The starting design was a 115-residue nanobody modelled against a helical surface of a sigma-70-like protein from Bacillales.

Target sequence: MEMTTTKRQELQRKADVLKQYEVYGYQVAYYLLENEQLAAQAATQALIELLKDEQFFNQPESCQKQRTKQLCMKQSLLAKMSVSASNPSLSRT

Starting nanobody: QLQLVESGGGLVQAGGSMRLSCAASRNSYGFSMGWHRQAPGKQRELVAKIGLITTDYADSVKGRFTISRDNTKNTVYLQMNSLKVEDTAVYYCAATNIPNGPTYWGQGTQVTVSS

Predicted complex (target, then binder):
């Protein structure tokens, strides 16, 4: 069916766009978190949000890169807050 | 340093299924993981790879093979279904740092598909 083929082509286009930003998003998160596991988790959450954002895939590359950076920074800050809350200094004494 | 240990290879009948595993010696969250294969007399070719949320497959295996990872076990899997004789090869696990880093390779595991 042509509708099915067009849908498959659109899904492939979105996947190709996200592949462009996986490395960049990880590098942004790693810069902030300095931890491979936390950076991968933060970047993964950001990329999942981008996958749900239909407008993202219709933006020029400069906007896509900036949006990816912003979401990876947001997820990295959330991860920092969660680590601080789950490991308060009182529990280590 | 990252060491990769493959398991799960062997002999299987055409039309059968097999699952390969690749365990990393330490956490592999920052790595793109994948499988390559090399048949006798041929060049090594990409079979499948998995990044943070994306996957890629060689055209010859699409719809038959599935790559997945379990980050809690630092392990990547290749589920191979509807196996064909031309899938016979040594299968190598590979890992590449998401930031520009070297590629690490396993020792390989033989997969033999008999007709």
């Amino acid at each position: 069916m042509e509708m099915t083929t067009t849908k498959r082509q659109e899904l492939q286009r979105k996947a190709d766009v996200l592949k462009q930003y996986e490395v960049y998003g990880y590098q942004v998160a790693y810069y902030l978190l300095e931890n491979e596991q936390l950076a991968a988790q933060a970047a993964t959450q950001a990329l999942i949000e981008l996958l749900k954002d239909e407008q993202f895939f219709n933006q020029p590359e400069s906007c896509q890169k900036q949006r990816t950076k912003q979401l990876c920074m947001k997820q990295s800050l959330l991860a920092k807050m969660s680590v601080s809350a789950s490991n308060p200094s009182l529990s280590r004494t | 340093q990252l060491q990769l240990v493959e398991s799960g290879g062997g002999l299987v009948q055409a039309g059968g299924s097999m699952r390969l595993s690749c365990a990393a010696s330490r956490n592999s969250y920052g790595f793109s993981m994948g499988w390559h294969r090399q048949a006798p007399g041929k060049q090594r070719e990409l079979v499948a790879k998995i990044g943070l949320i994306t996957t890629d497959y060689a055209d010859s295996v699409k719809g038959r093979f599935t790559i997945s990872r379990d980050n809690t076990k630092n392990t990547v899997y290749l589920q191979m279904n509807s196996l064909k004789v031309e899938d016979t090869a040594v299968y190598y696990c590979a890992a590449t740092n998401i930031p520009n880093g070297p590629t690490y390779w396993g020792q390989g595991t033989q997969v033999t598909v008999s007709s």

Residues were numbered sequentially along each chain, without an antibody scheme. In the binder's CDR2 loop, Leu52, Ile53 and Thr54 made backbone hydrogen bonds with target Glu22, while Asp56 paired with target Lys19. CDR1 reached target Glu36 and Gln37, and CDR3 rested on target Val23 and Tyr26. All structures and outcomes were computed, and none was confirmed by experiment.

## Design 1: Thr54

Changing binder threonine 54 to arginine was predicted to make binding far worse. Threonine had lain against target Lys19 and Glu22 and hydrogen-bonded to the glutamate. The variant could not be placed reliably, perhaps because a long cation fitted poorly beside Lys19.

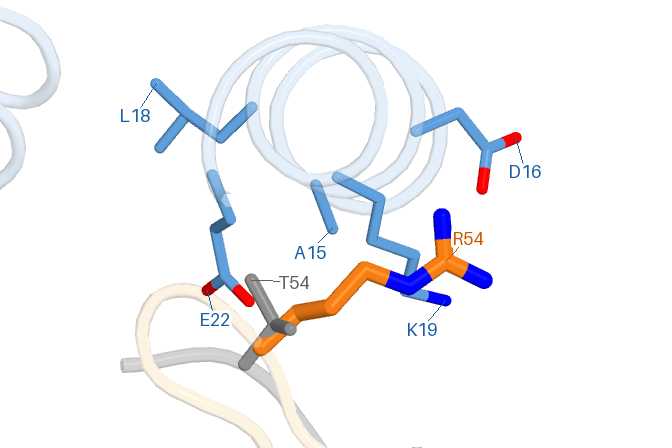
Threonine 54 (gray) to arginine (orange), overlaid on the earlier pose, with target residues including Lys19 and Glu22 in blue. Dashes in these pictures mark polar contacts in a single prediction; only those that persist from model to model count as bonds in the text.

## Design 2: Asp56

With binder aspartate 56 changed to tyrosine, expected affinity decreased sharply. Aspartate had formed a salt bridge with target Lys19, which a neutral ring could not reproduce, and no dependable pose emerged.

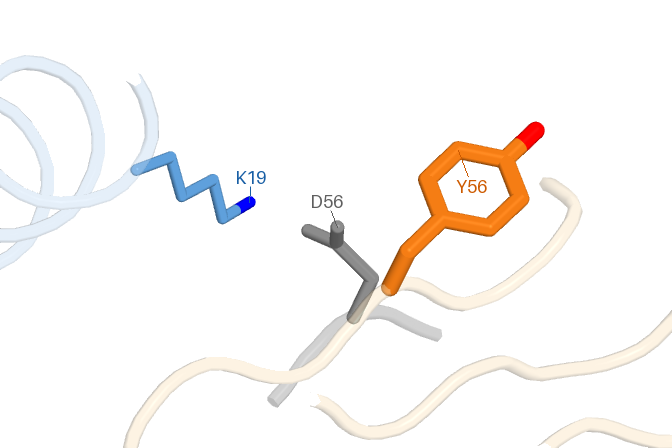
Aspartate 56 to tyrosine, beside target Lys19.

## Design 3: Asp56

Where binder aspartate 56 was changed to glycine, modelled affinity slipped. The pose was again uncertain. Since both a large and a minimal replacement did harm, losing the charge opposite target Lys19 was the likely common cause.

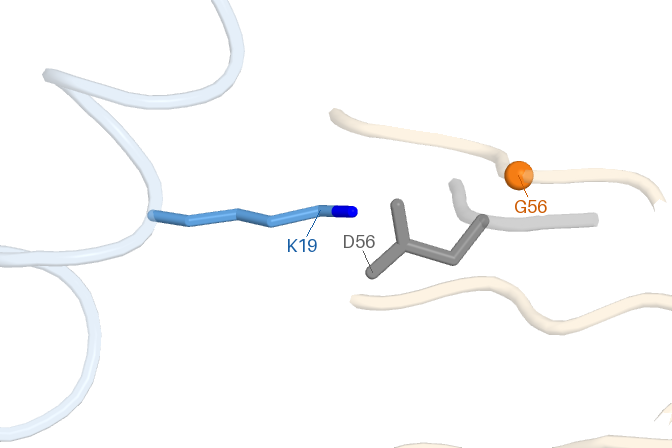
Aspartate 56 to glycine, beside target Lys19.

## Design 4: Leu52

The leucine 52 to tyrosine variant's predicted grip was much looser than the incumbent's. The binder's leucine had nestled against target Glu22, Ala40 and Leu47. The variant had no credible placement, suggesting that this partly nonpolar patch could not accommodate a larger, rigid ring.

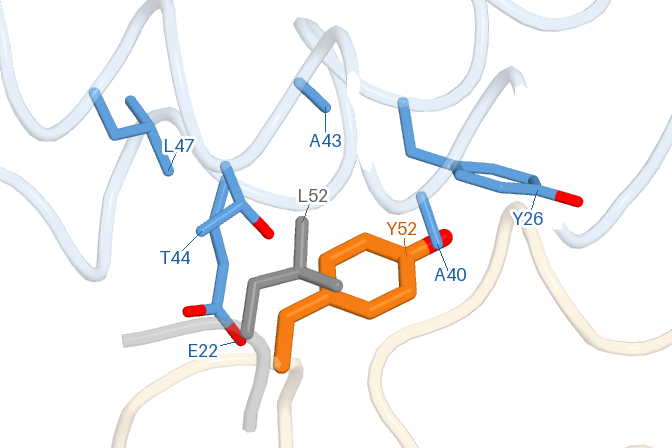
Leucine 52 to tyrosine, with target Glu22, Ala40 and Leu47.

## Design 5: Thr54

The computed effect of changing binder threonine 54 to aspartate was strongly negative. No reliable pose was obtained. A carboxylate would probably repel target Glu22, to which threonine had hydrogen-bonded, although the arginine result indicated that the opposite charge was no remedy.

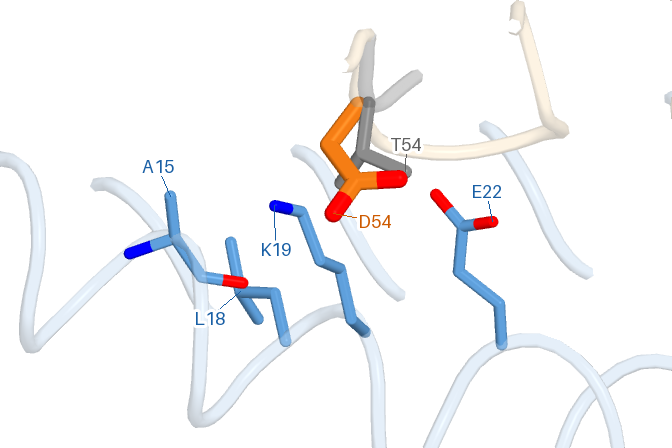
Threonine 54 to aspartate, overlaid on the earlier pose near target Lys19 and Glu22.

## Design 6: Thr54

Binder threonine 54 was altered to tyrosine, and the predicted grip was thereby loosened. The pose was doubtful, though the penalty was smaller than for either charged residue. Tyrosine's hydroxyl presumably sat too far from the backbone to replace threonine's at target Glu22.

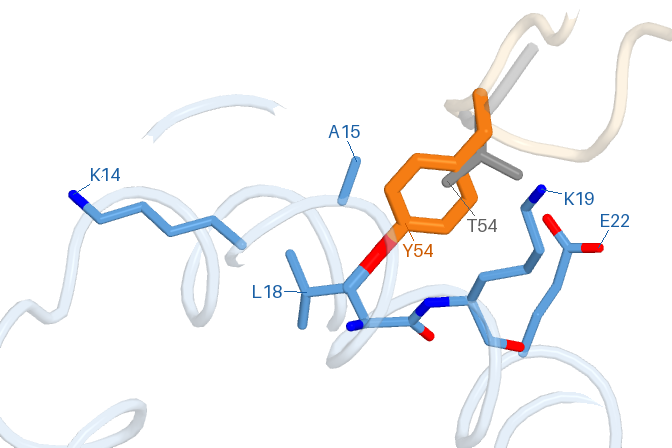
Threonine 54 to tyrosine, with target Leu18, Lys19 and Glu22.

## Design 7: Ile53

With isoleucine 53 changed to leucine, the nanobody was predicted to bind far worse. Isoleucine had leaned on target Thr44 and Leu47. The variant lacked a trustworthy pose, and the contacts did not explain so large a loss from an isomer. The starting design remained the incumbent.

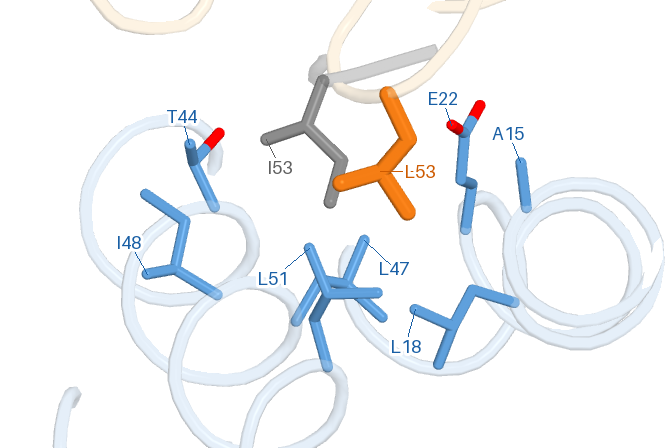
Isoleucine 53 to leucine, with target Glu22, Thr44 and Leu47.

## Design 8: Ile98

On changing binder isoleucine 98 to tyrosine, expected affinity increased. Both side chains met target Val23 and Tyr26 from CDR3, so the gain may have come from a broad aromatic face covering the same patch more fully. This design became the incumbent.

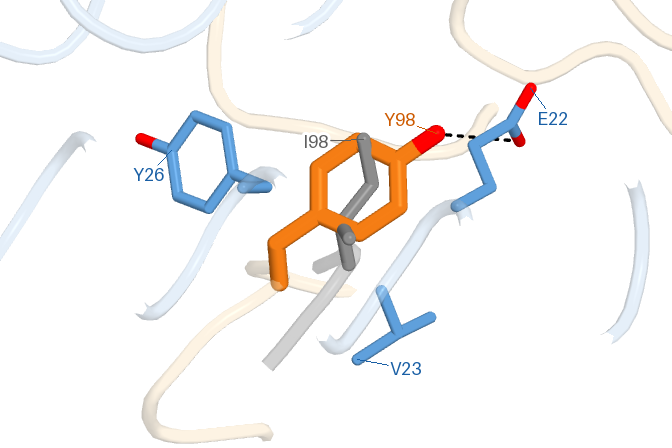
Isoleucine 98 to tyrosine, with target Val23 and Tyr26.

## Design 9: Asn97

Where binder asparagine 97 was changed to arginine, modelled affinity climbed. A hydrogen bond from this CDR3 position to target Glu36 became a salt bridge, plausibly adding charge attraction to an existing polar contact. The substitution was carried forward with Tyr98.

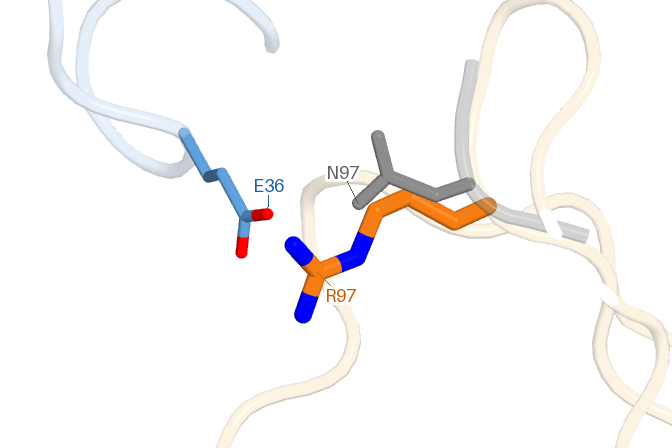
Asparagine 97 to arginine, beside target Glu36.

## Design 10: Ile53

Remade on the new incumbent, the isoleucine 53 to leucine variant had a predicted grip about as tight as before. Leucine kept the backbone hydrogen bond to target Glu22 and contact with Leu47, exchanging Thr44 for Ile48. The altered CDR3 may have steadied the complex enough to tolerate this previously costly substitution. Isoleucine was retained.

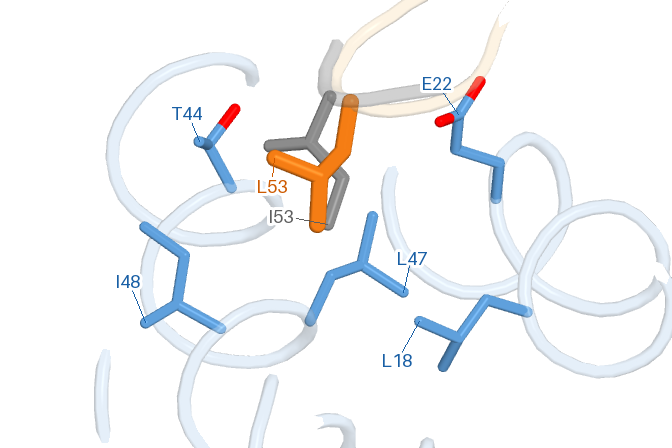
Isoleucine 53 to leucine, with target Thr44, Leu47 and Ile48.

## Design 11: Tyr29

The effect of changing binder tyrosine 29 to asparagine on computed binding was negative. The CDR1 ring had spanned target Gln37 and Ala40, whereas asparagine reached only Gln37. Reduced nonpolar coverage probably accounted for the loss, and tyrosine stayed.

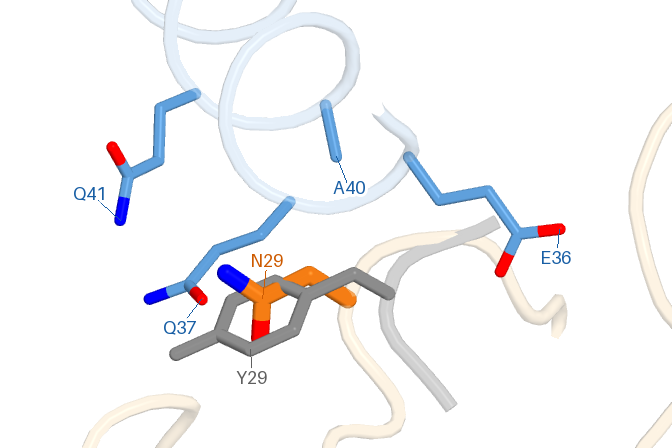
Tyrosine 29 to asparagine, with target Gln37 and Ala40.

## Design 12: Pro99

Binder proline 99 was altered to leucine, which tightened the predicted grip. In the incumbent, proline had touched target Gln27; leucine instead lay against target Tyr26 and Tyr30. Binder Tyr98 also gained a backbone hydrogen bond to target Gln27 while losing contact with Val23. Hydrophobic packing and a freer backbone may both have contributed, and the substitution was kept.

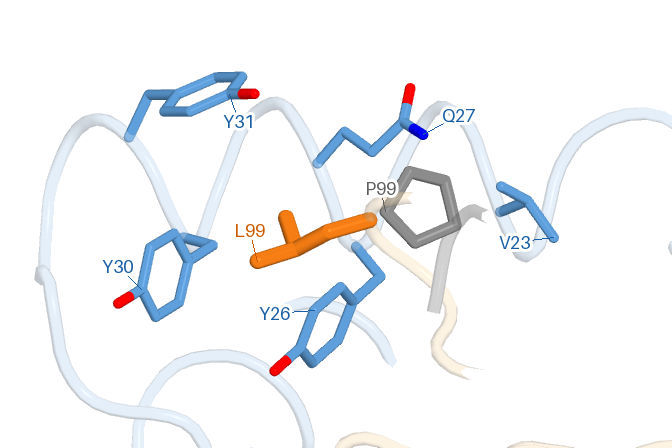
Proline 99 to leucine, with target Tyr26, Gln27 and Tyr30.

## Design 13: Gly30

With glycine 30 changed to isoleucine, the nanobody was predicted to bind far worse. This CDR1 glycine had only grazed target Tyr26 and Glu36. The variant could not be positioned with confidence, possibly because a branched side chain crowded the interface or strained the loop.

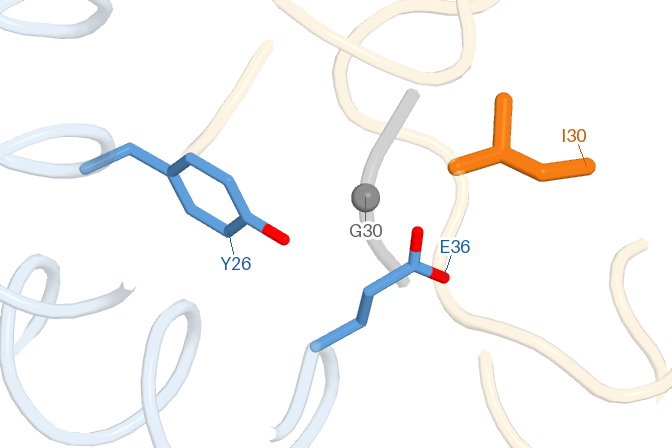
Glycine 30 to isoleucine, overlaid on the earlier pose near target Tyr26 and Glu36.

## Design 14: Ile53

After binder isoleucine 53 was changed to lysine, expected affinity decreased steeply. The nanobody adopted a different pose, in which lysine found no consistent partner. Its charge was probably unsuited to isoleucine's place against target Thr44 and Leu47.

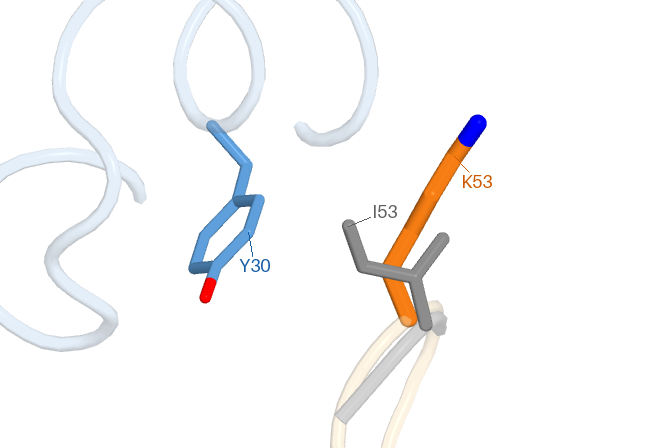
Isoleucine 53 to lysine, with the earlier binder overlaid on the new pose and target Tyr30 shown.

## Design 15: Gly30

Where binder glycine 30 was changed to asparagine, modelled affinity fell. Asparagine packed against and hydrogen-bonded to target Glu36, and binder Asp56 and Leu99 gained packing with target Lys19 and Glu36, respectively. However, binder Arg26 lost its salt bridge to that glutamate, which may have outweighed these additions. Glycine was retained.

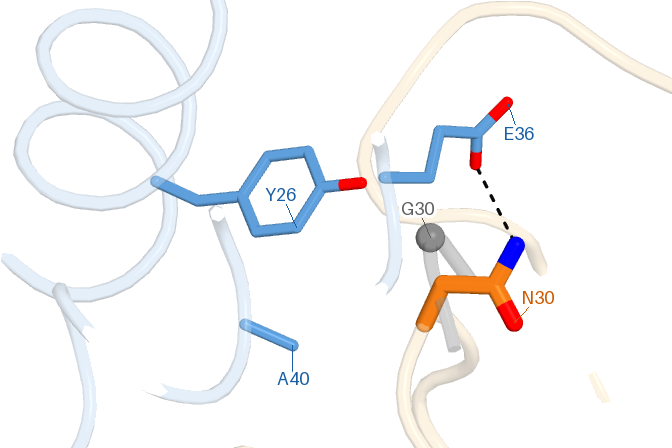
Glycine 30 to asparagine, with target Tyr26, Glu36 and Ala40.

## Design 16: Ile53

The isoleucine 53 to glutamine variant's predicted grip was far looser than the incumbent's. Glutamine contacted target Tyr30 in place of Glu22, Thr44 and Leu47. Binder Thr54 lost its packing against target Glu22, and binder Thr55 its backbone hydrogen bond to target Lys19, suggesting that a polar residue here unseated CDR2.

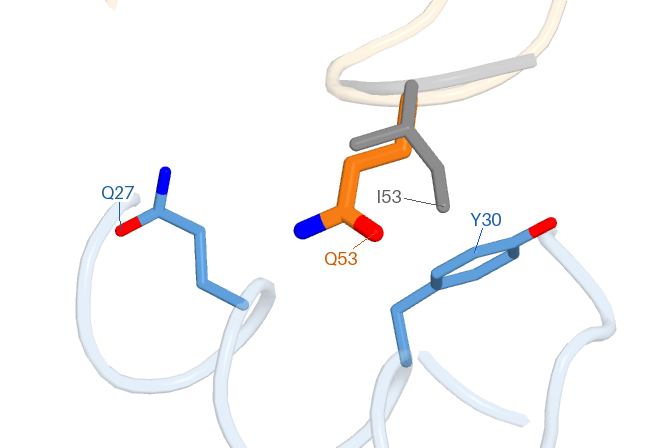
Isoleucine 53 to glutamine, with the earlier binder overlaid on the new pose near target Gln27 and Tyr30.

## Design 17: Tyr98

The computed effect of changing binder tyrosine 98 to phenylalanine was roughly neutral. Packing against target Tyr26 and the backbone hydrogen bond to Gln27 persisted, and binder Leu52 gained contact with target Tyr26. The hydroxyl therefore appeared dispensable, but the incumbent stood.

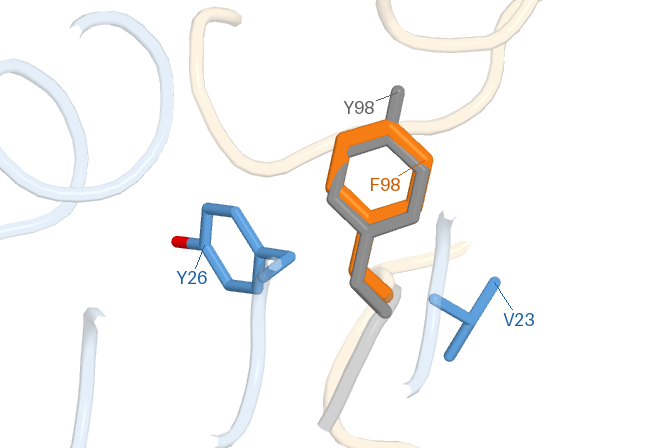
Tyrosine 98 to phenylalanine, with target Val23 and Tyr26.

## Final design and target preferences

The best design was design 12, combining asparagine 97 to arginine, isoleucine 98 to tyrosine and proline 99 to leucine. It was predicted to bind far better than the starting design, through a confidently modelled interface.

Final nanobody: QLQLVESGGGLVQAGGSMRLSCAASRNSYGFSMGWHRQAPGKQRELVAKIGLITTDYADSVKGRFTISRDNTKNTVYLQMNSLKVEDTAVYYCAATRYLNGPTYWGQGTQVTVSS

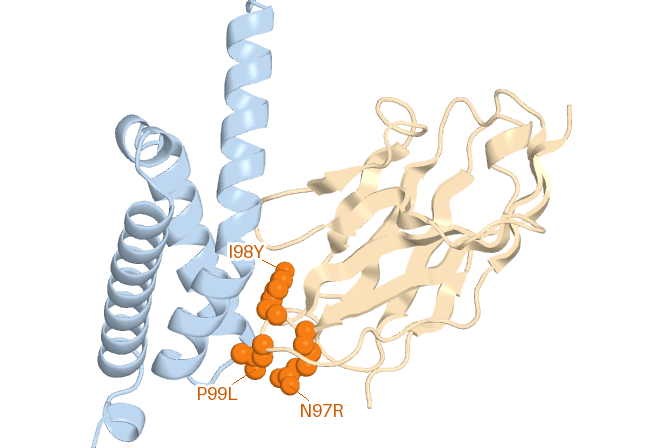
The final complex, with the target pale blue, the binder pale orange and the substituted side chains as orange spheres.

The predictions favored a CDR2 anchored on target Lys19 and Glu22, with aliphatic side chains at binder positions 52 and 53, a small, neutral threonine at 54 and an acidic residue at 56. In CDR3 they favored arginine at 97 opposite target Glu36, an aromatic ring at 98 against target Tyr26, and leucine at 99 against target Tyr26 and Tyr30. CDR1 fared best with Arg26 paired to target Glu36, tyrosine at 29 and glycine at 30.

The changes the predictions disfavored in the binder were a bulky ring at 52, polar or charged residues at 53, charge or bulk at 54, loss of the acid at 56, a short polar residue at 29 and added side chains at 30. Even leucine at 53 was tolerated only once Arg97 and Tyr98 were present.